Scientist: The target is the abasic site processing protein from Alphaproteobacteria: MCGRFTLYDLSKFNININYEFKPNFNISPGSSILILNENKLPIIINWGITANWSEKVKIFNSRSETLMVKKSFNNTKRCIFLANGYYEWKRIGQNKIPFYHFLSDEIMFFAGIYNDDGACIVTRESYSKINRIHSRQPVLLNYDNFNTWFDKTHDFECQFSIEMNIYEVSKSVNSVKNNSFKNIQKVKN

The starting nanobody, numbered sequentially like the target, is: QVQLQESGGGLVQAGGSLRLSCAASGQTDDISLMGWFRQAPGKEREFVALINLWDGRTYYADSVQGRFTISRDNAETTVYLQMNSLKPEDTAVYYCAALDGRSAYNIKDIDYWGQGTQVTVSS

This is the structural model for those sequences.
Amino acid sequence: MCGRFTLYDLSKFNININYEFKPNFNISPGSSILILNENKLPIIINWGITANWSEKVKIFNSRSETLMVKKSFNNTKRCIFLANGYYEWKRIGQNKIPFYHFLSDEIMFFAGIYNDDGACIVTRESYSKINRIHSRQPVLLNYDNFNTWFDKTHDFECQFSIEMNIYEVSKSVNSVKNNSFKNIQKVKN
Amino acid sequence: QVQLQESGGGLVQAGGSLRLSCAASGQTDDISLMGWFRQAPGKEREFVALINLWDGRTYYADSVQGRFTISRDNAETTVYLQMNSLKPEDTAVYYCAALDGRSAYNIKDIDYWGQGTQVTVSS
Repeated sequence: MCGRFTLYDLSKFNININYEFKPNFNISPGSSILILNENKLPIIINWGITANWSEKVKIFNSRSETLMVKKSFNNTKRCIFLANGYYEWKRIGQNKIPFYHFLSDEIMFFAGIYNDDGACIVTRESYSKINRIHSRQPVLLNYDNFNTWFDKTHDFECQFSIEMNIYEVSKSVNSVKNNSFKNIQKVKN
Repeated sequence: QVQLQESGGGLVQAGGSLRLSCAASGQTDDISLMGWFRQAPGKEREFVALINLWDGRTYYADSVQGRFTISRDNAETTVYLQMNSLKPEDTAVYYCAALDGRSAYNIKDIDYWGQGTQVTVSS
């Protein structure tokens, strides 16, 4: 369910921001996050859009299957989340085992939507290596297909073969209070 | 997919208490939020309470805050709604709901509902 990610090395994205960047190895729902808005400019926004049936419940993900077919989110614009990698948990019996997912260049772009209230990650059915961990994944973008997402002119899926690196990490990441580079260290098998 | 089995409704005098339960079965791996909505006669279905099955965070409608408590069991497949200090205004059919955690901006986007259990609070 794409509920945790990292942004610790902003230099890889070649963007300028007007505030002090602090590395985060455990970005969680409800926090302030960095996105590229519809003009491809970096902004800070809350991760989460308030559901229309509650003033308190935040929705952190939007399914691309519903978004593209049924337009279930009104008054949103497309955006891009910036990440170096993300965590997803594999259920084995009653255990939930965290796995870190990253690309070799440590650059990830998630398709997103946002409004004045906040932003959501757009998700899809997972495939390939990612499906071995969890049934859902973020919709991943790259530099070649940014414009396709923003133009809204195509049905959208992940547009490149994913050479995803995935390994188990310590359960210390389960606590949102743990913001250490150790969160992305591979555990021994 | 997901099937929801509710229990615990009934008739109670004002000021009384009831405890609802909802057990989820089937493909529950993606369910992140479970809880309760209610529908009084002639009214729209409305939010009551939700619990996040992964971090335990709870959410309540203003009308029930402080009177109702949502909780879960250790296996995170059963949720409970403890309803205290019940009022005639709480009379409704209570529906268990499960959200796969990704998107439910509108109530109609919620995929999984129980059959409903009647709660009647007499004055």

Colleague: All structures and binding outcomes here are a computer model's predictions, not measurements.

Scientist: What does p.Ala104Gly, in the binder's CDR3, do in the first trial?

Colleague: The predicted effect is negative, so the starting design remains the parent. Ala104 makes a backbone hydrogen bond to target Trp53, whereas the glycine variant cannot be placed reliably. Glycine may leave the loop too flexible.

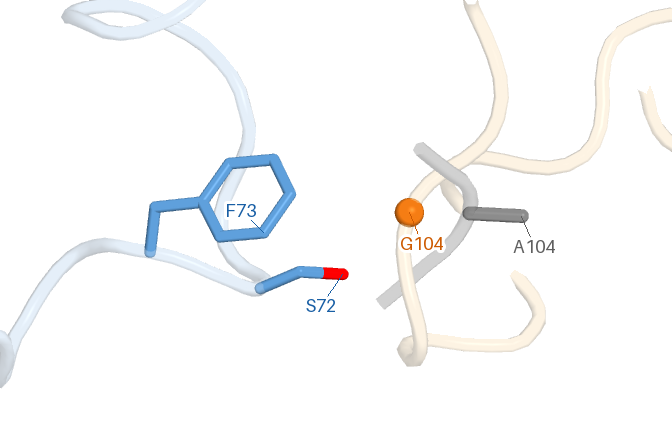
Position 104 in p.Ala104Gly, with the old side chain gray, the new residue orange, and target Ser72 and Phe73 blue. The close-ups each come from a single predicted structure, whose polar contacts are dashed; the text counts only contacts that most of the models share.

Scientist: And p.Gly101Asp/p.Tyr105Leu, in the same loop?

Colleague: The modelled interface improves greatly, making this the parent. Gly101 only grazes target Asn61, while Asp101 packs against Met1 and forms a salt bridge with Arg63. Leu105 retains target Asn52 and Phe73, trading Ile49, Thr50, Ala51 and a backbone bond to Trp53 for Ile59. Binder Ser103 and Ile110 also gain contacts. The charge pairing plausibly helps, but neither substitution is tested alone.

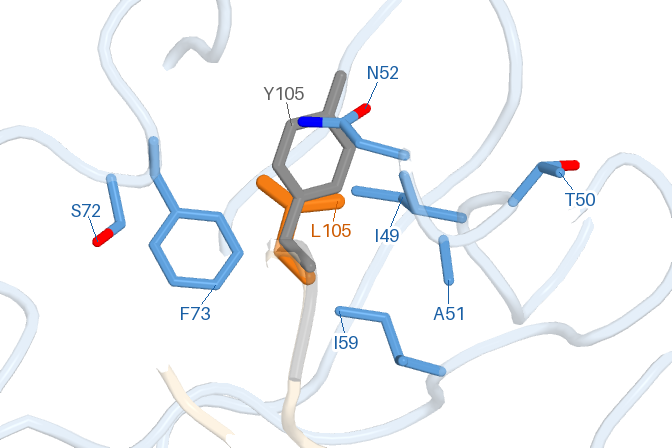
The p.Tyr105Leu substitution beside target Ile49, Asn52, Ile59 and Phe73.

Scientist: What about p.Asn52Ser in the binder's CDR2?

Colleague: It comes out ahead in the prediction and is carried forward. Neither residue touches the target consistently, and binder Ile110 loses its packing against target Trp53, so the contacts don't explain the gain.

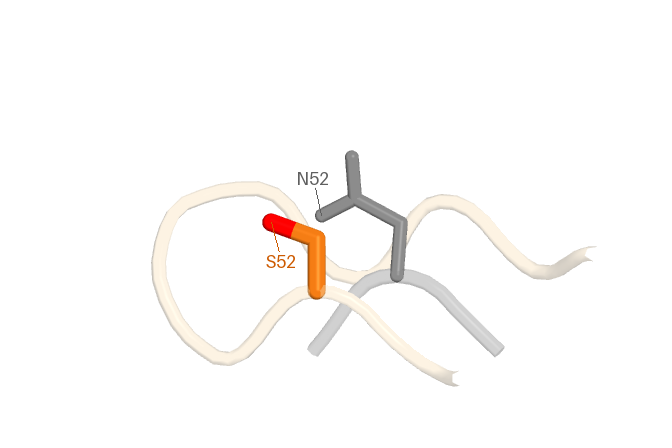
The p.Asn52Ser substitution, with no target residue close enough to draw.

Scientist: How does p.Arg57Asp/p.Asp100Val/p.Leu105Tyr/p.Ile107Pro fare?

Colleague: It is far inferior by the score and is dropped. Position 57 has no lasting contact either way, and 100 still only brushes target Arg63. Tyr105 regains the target's Ile49 to Ala51 stretch, and Pro107 meets Trp53 as isoleucine does. Binder Asn106 exchanges its hydrogen bond to target Asn52 for packing. Proline might strain CDR3, though the combined changes obscure the cause.

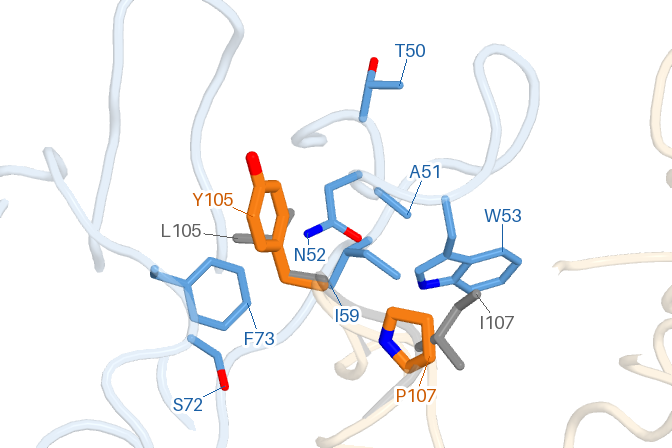
The p.Leu105Tyr/p.Ile107Pro substitutions with target Asn52, Trp53, Ile59 and Phe73.

Scientist: What happens with p.Ser32Asp/p.Trp54Phe/p.Leu105Tyr/p.Asn106Tyr?

Colleague: The predicted effect is positive, and all four enter the parent. In CDR1, Asp32 just reaches target Met1, where serine has no stable contact. In CDR2, Phe54 keeps target Lys96 and adds Trp89. Tyr105 gives up target Ile59 but gains Ile49 to Ala51, Asn74 and the backbone bond to Trp53. Tyr106 replaces a hydrogen bond to target Asn52 with packing against Asn52, Ser72 and Phe73. The adjacent rings may cover this patch well, but the credit belongs to the group.

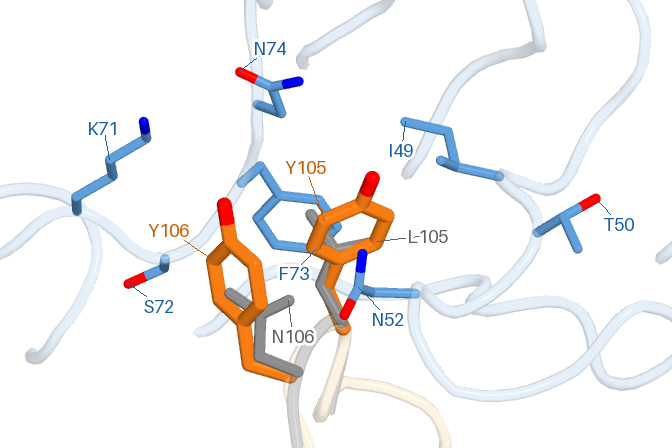
The p.Leu105Tyr/p.Asn106Tyr substitutions among target Ile49, Asn52, Ser72, Phe73 and Asn74.

Scientist: And p.Leu53Gln, in CDR2?

Colleague: It comes out about level, so the parent stays. A glancing contact with target Arg91 gives way to one with Lys96, and binder Phe54 loses target Trp89. Position 53 seems peripheral enough to accept a polar side chain.

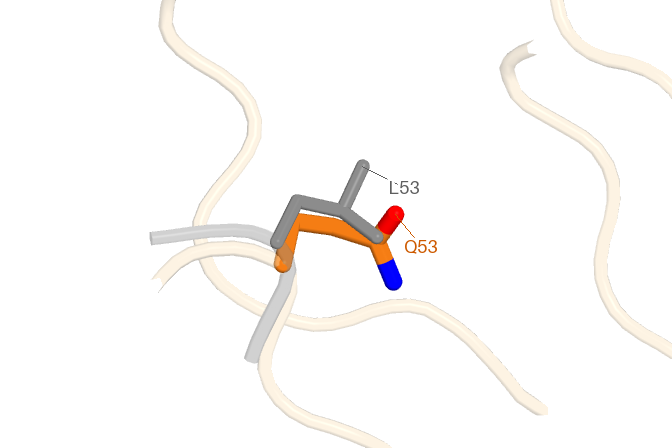
The p.Leu53Gln substitution, with no target residue within drawing range.

Scientist: What does the trial of p.Asp32Thr/p.Ile107Tyr show?

Colleague: The modelled interface deteriorates sharply, and neither is kept. In the parent, Asp32 skims target Met1 and Ile107 rests against Trp53. The variant has no dependable binding arrangement. Tyrosine could be too bulky at 107, but a role for Thr32 can't be excluded.

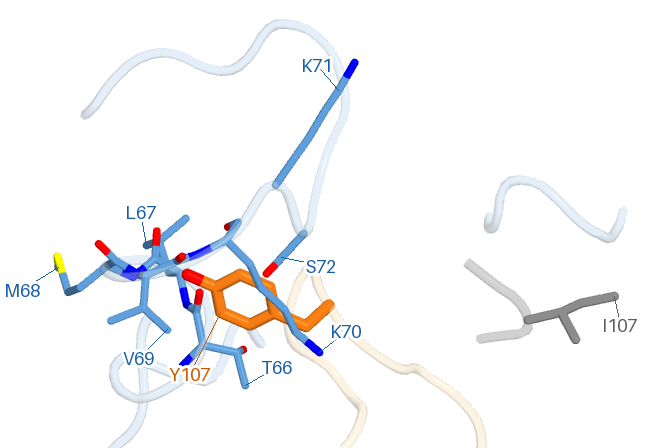
The p.Ile107Tyr substitution, with the variant overlaid on the parent's pose, near target Thr66 through Ser72.

Scientist: How about p.Ser103Tyr, in CDR3?

Colleague: It falls far behind in the prediction and is discarded. Ser103 packs against target Asn61 and Arg63 and hydrogen-bonds to the latter. Tyrosine contacts Ser62, Arg63 and Phe73 but loses that bond, while binder Asp101 and Arg102 both lose target Met1. A new salt bridge from binder Asp100 to Arg63 doesn't compensate. The large ring probably displaces a loop that a small hydroxyl side chain lets sit close.

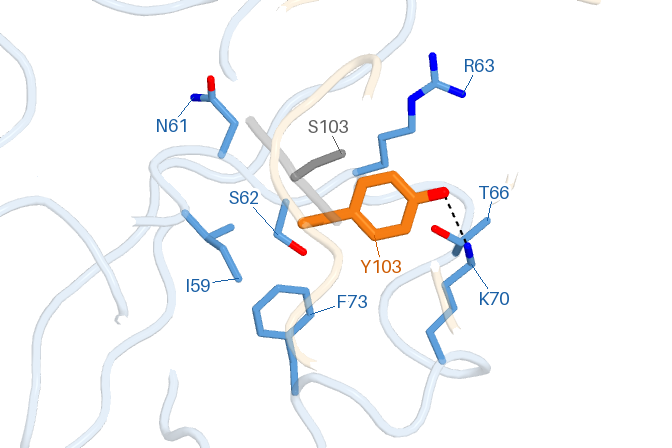
The p.Ser103Tyr substitution with target Asn61, Ser62, Arg63 and Phe73.

Scientist: And p.Leu53Trp/p.Phe54Glu/p.Arg102His/p.Ser103Tyr?

Colleague: The predicted effect is strongly negative, so the parent stands. The binder's new Trp53 finds no consistent partner, and Glu54 loses target Trp89 while scarcely reaching Lys96. Arg102 hydrogen-bonds to the target backbone at Lys58, Phe60 and Asn61, whereas histidine shifts to Ser62, Arg63 and Lys70. Tyr103 now meets target Ile59, and the framework loses its bonds to target Lys56. This suggests a broad rearrangement that can't be assigned to one substitution.

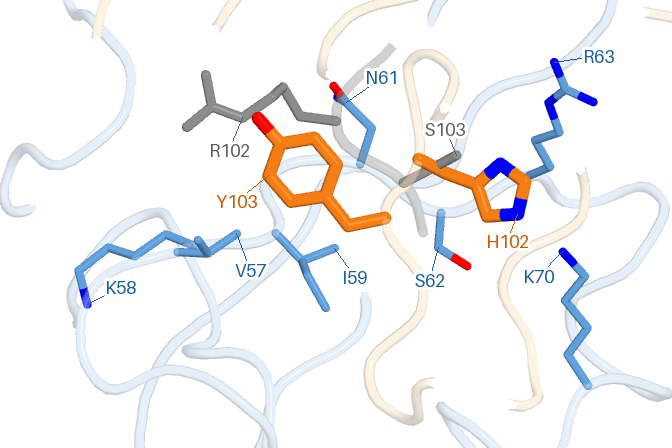
The p.Arg102His/p.Ser103Tyr substitutions with target Lys58, Ile59, Asn61, Arg63 and Lys70.

Scientist: What does p.Leu53Val do?

Colleague: The prediction is essentially unchanged, and leucine stays. Valine loses the faint touch on target Arg91, against which binder Asp29 now packs. Binder Phe54 loses target Trp89 and its backbone bond to Lys96. As with glutamine, this edge appears tolerant of small shifts.

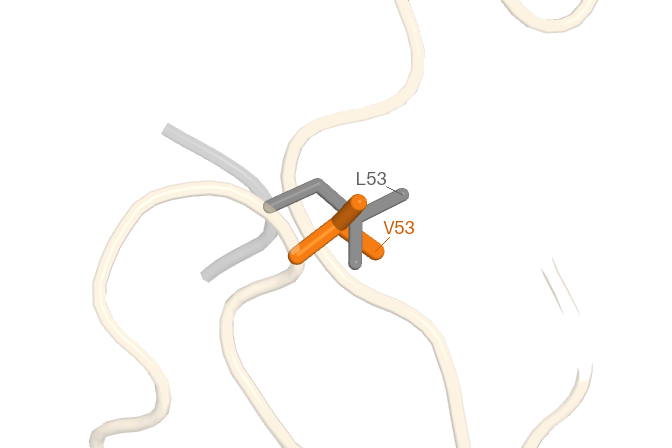
The p.Leu53Val substitution, with no target residue near enough to show.

Scientist: What about p.Asp29Gln/p.Leu50Asn, in CDR1 and CDR2?

Colleague: That pair is far inferior by the score and isn't retained. In the parent, Asp29 makes a backbone hydrogen bond to target Arg91, and Leu50 lies against Trp53. The variant's placement is too uncertain to read contacts from. A polar amide may suit the tryptophan ring poorly, although Gln29 could also contribute.

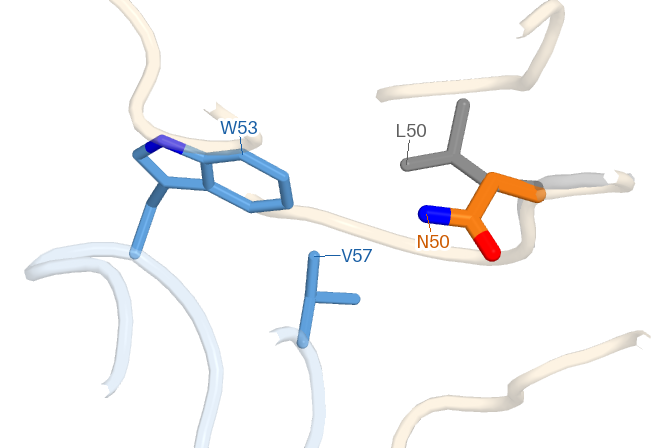
The p.Leu50Asn substitution, with the variant overlaid on the parent's pose, beside target Trp53 and Val57.

Scientist: How does p.Tyr106Leu compare?

Colleague: The modelled interface deteriorates markedly, so tyrosine stays. Leucine still meets target Asn52 and Ser72 but misses Phe73, and binder Asp101 loses target Met1. Hydrophobicity alone apparently can't replace the ring's reach and flat surface.

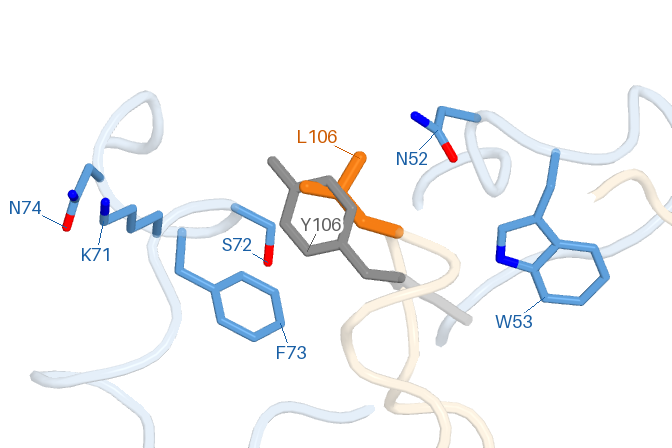
The p.Tyr106Leu substitution beside target Asn52, Ser72 and Phe73.

Scientist: And p.Asp101Tyr/p.Tyr105Leu?

Colleague: It comes out far behind in the prediction and is set aside. Tyr101 hydrogen-bonds to target Met1 and His134 and packs more widely, but forfeits the Arg63 salt bridge. Leu105 gains target Ile59 and Ser72 while losing packing on Thr50 to Asn52 and Asn74. Contacts also shift elsewhere, with binder Gln65 losing target Lys56. Since Leu105 appears in an earlier improvement, losing the acid is the likelier cause, though the surrounding residues now differ.

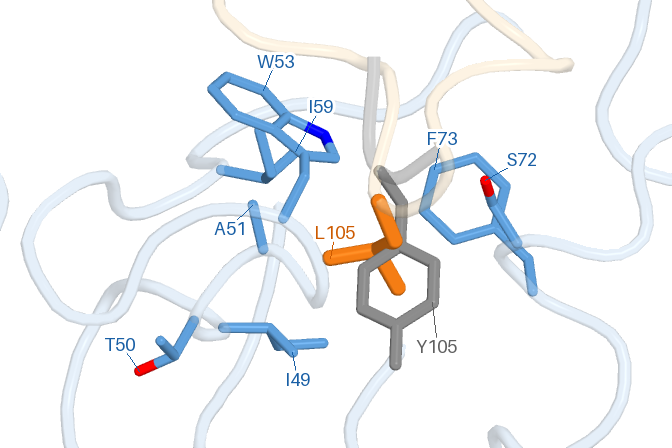
The p.Tyr105Leu substitution with target Ile49, Trp53, Ile59, Ser72 and Phe73.

Scientist: What is the outcome for p.Tyr106Val?

Colleague: The predicted effect is strongly negative, leaving the parent in place. Tyrosine lies against target Asn52, Ser72 and Phe73, while valine yields no trustworthy complex. Short and branched near the backbone, it may both miss that patch and disturb the loop.

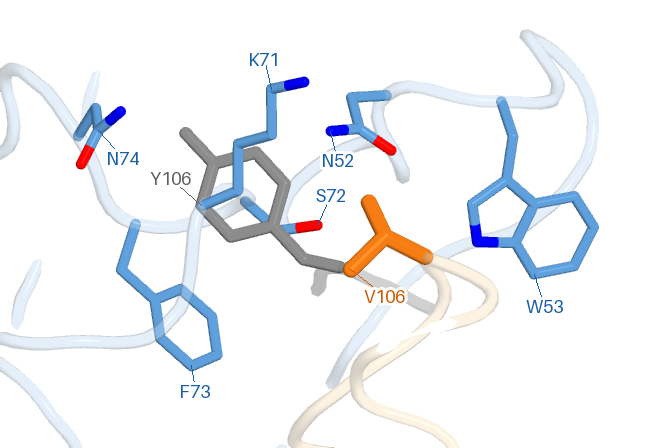
The p.Tyr106Val substitution near target Asn52, Ser72 and Phe73.

Scientist: And p.Asp100Val/p.Asp101Glu?

Colleague: It roughly ties with the parent by the score and isn't adopted. Position 100 remains marginal to target Arg63. Glu101 loses target Met1 but keeps the Arg63 salt bridge, adds another with Arg136 and hydrogen-bonds to Thr123. Binder Arg102 meanwhile loses target Met1 and Lys58. The longer acid's gains may offset those losses.

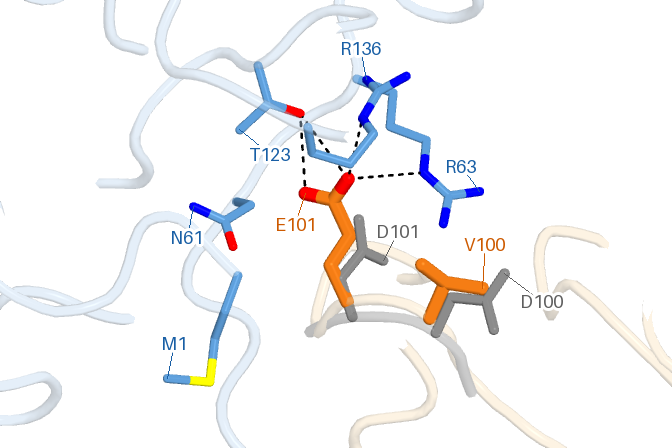
The p.Asp100Val/p.Asp101Glu substitutions with target Met1, Arg63, Thr123 and Arg136.

Scientist: Which design is best overall?

Colleague: The one carrying p.Ser32Asp/p.Asn52Ser/p.Trp54Phe/p.Gly101Asp/p.Asn106Tyr, with Tyr105 restored. It is far superior to the start by the score, with a confidently predicted interface: QVQLQESGGGLVQAGGSLRLSCAASGQTDDIDLMGWFRQAPGKEREFVALISLFDGRTYYADSVQGRFTISRDNAETTVYLQMNSLKPEDTAVYYCAALDDRSAYYIKDIDYWGQGTQVTVSS

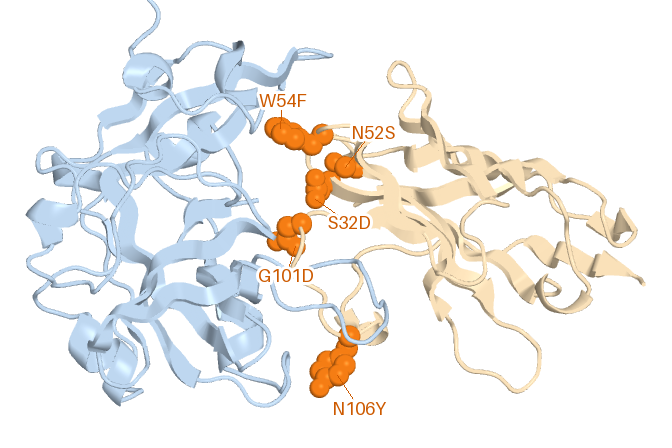
The whole final complex, with the target pale blue, the binder pale orange and side chains differing from the start as orange spheres.

Scientist: So what does this target want from a binder?

Colleague: The predictions favor an interface led by CDR3. Target Arg63 is met by an acid at binder 101, a small hydrogen-bonding Ser103 and Asp111, while Arg102 bonds along the target backbone. Tyrosines at 105 and 106 cover the patch around target Asn52 and Phe73, with clearer evidence for the ring at 106.

Target Trp53 sits among the binder's hydrophobic Phe37, Phe47, Leu50, Ile107 and Ile110. Polar framework residues hold target Lys56, and binder Phe54 meets Trp89 and Lys96. Binder position 53, and probably 100, allows some variation.

The predictions disfavor glycine at 104, tyrosine at 103, and leucine or valine at 106. Less certainly, because these changes come only in combinations, they argue against removing the acid at 101, replacing Arg102, making position 50 polar, or putting proline or tyrosine at 107.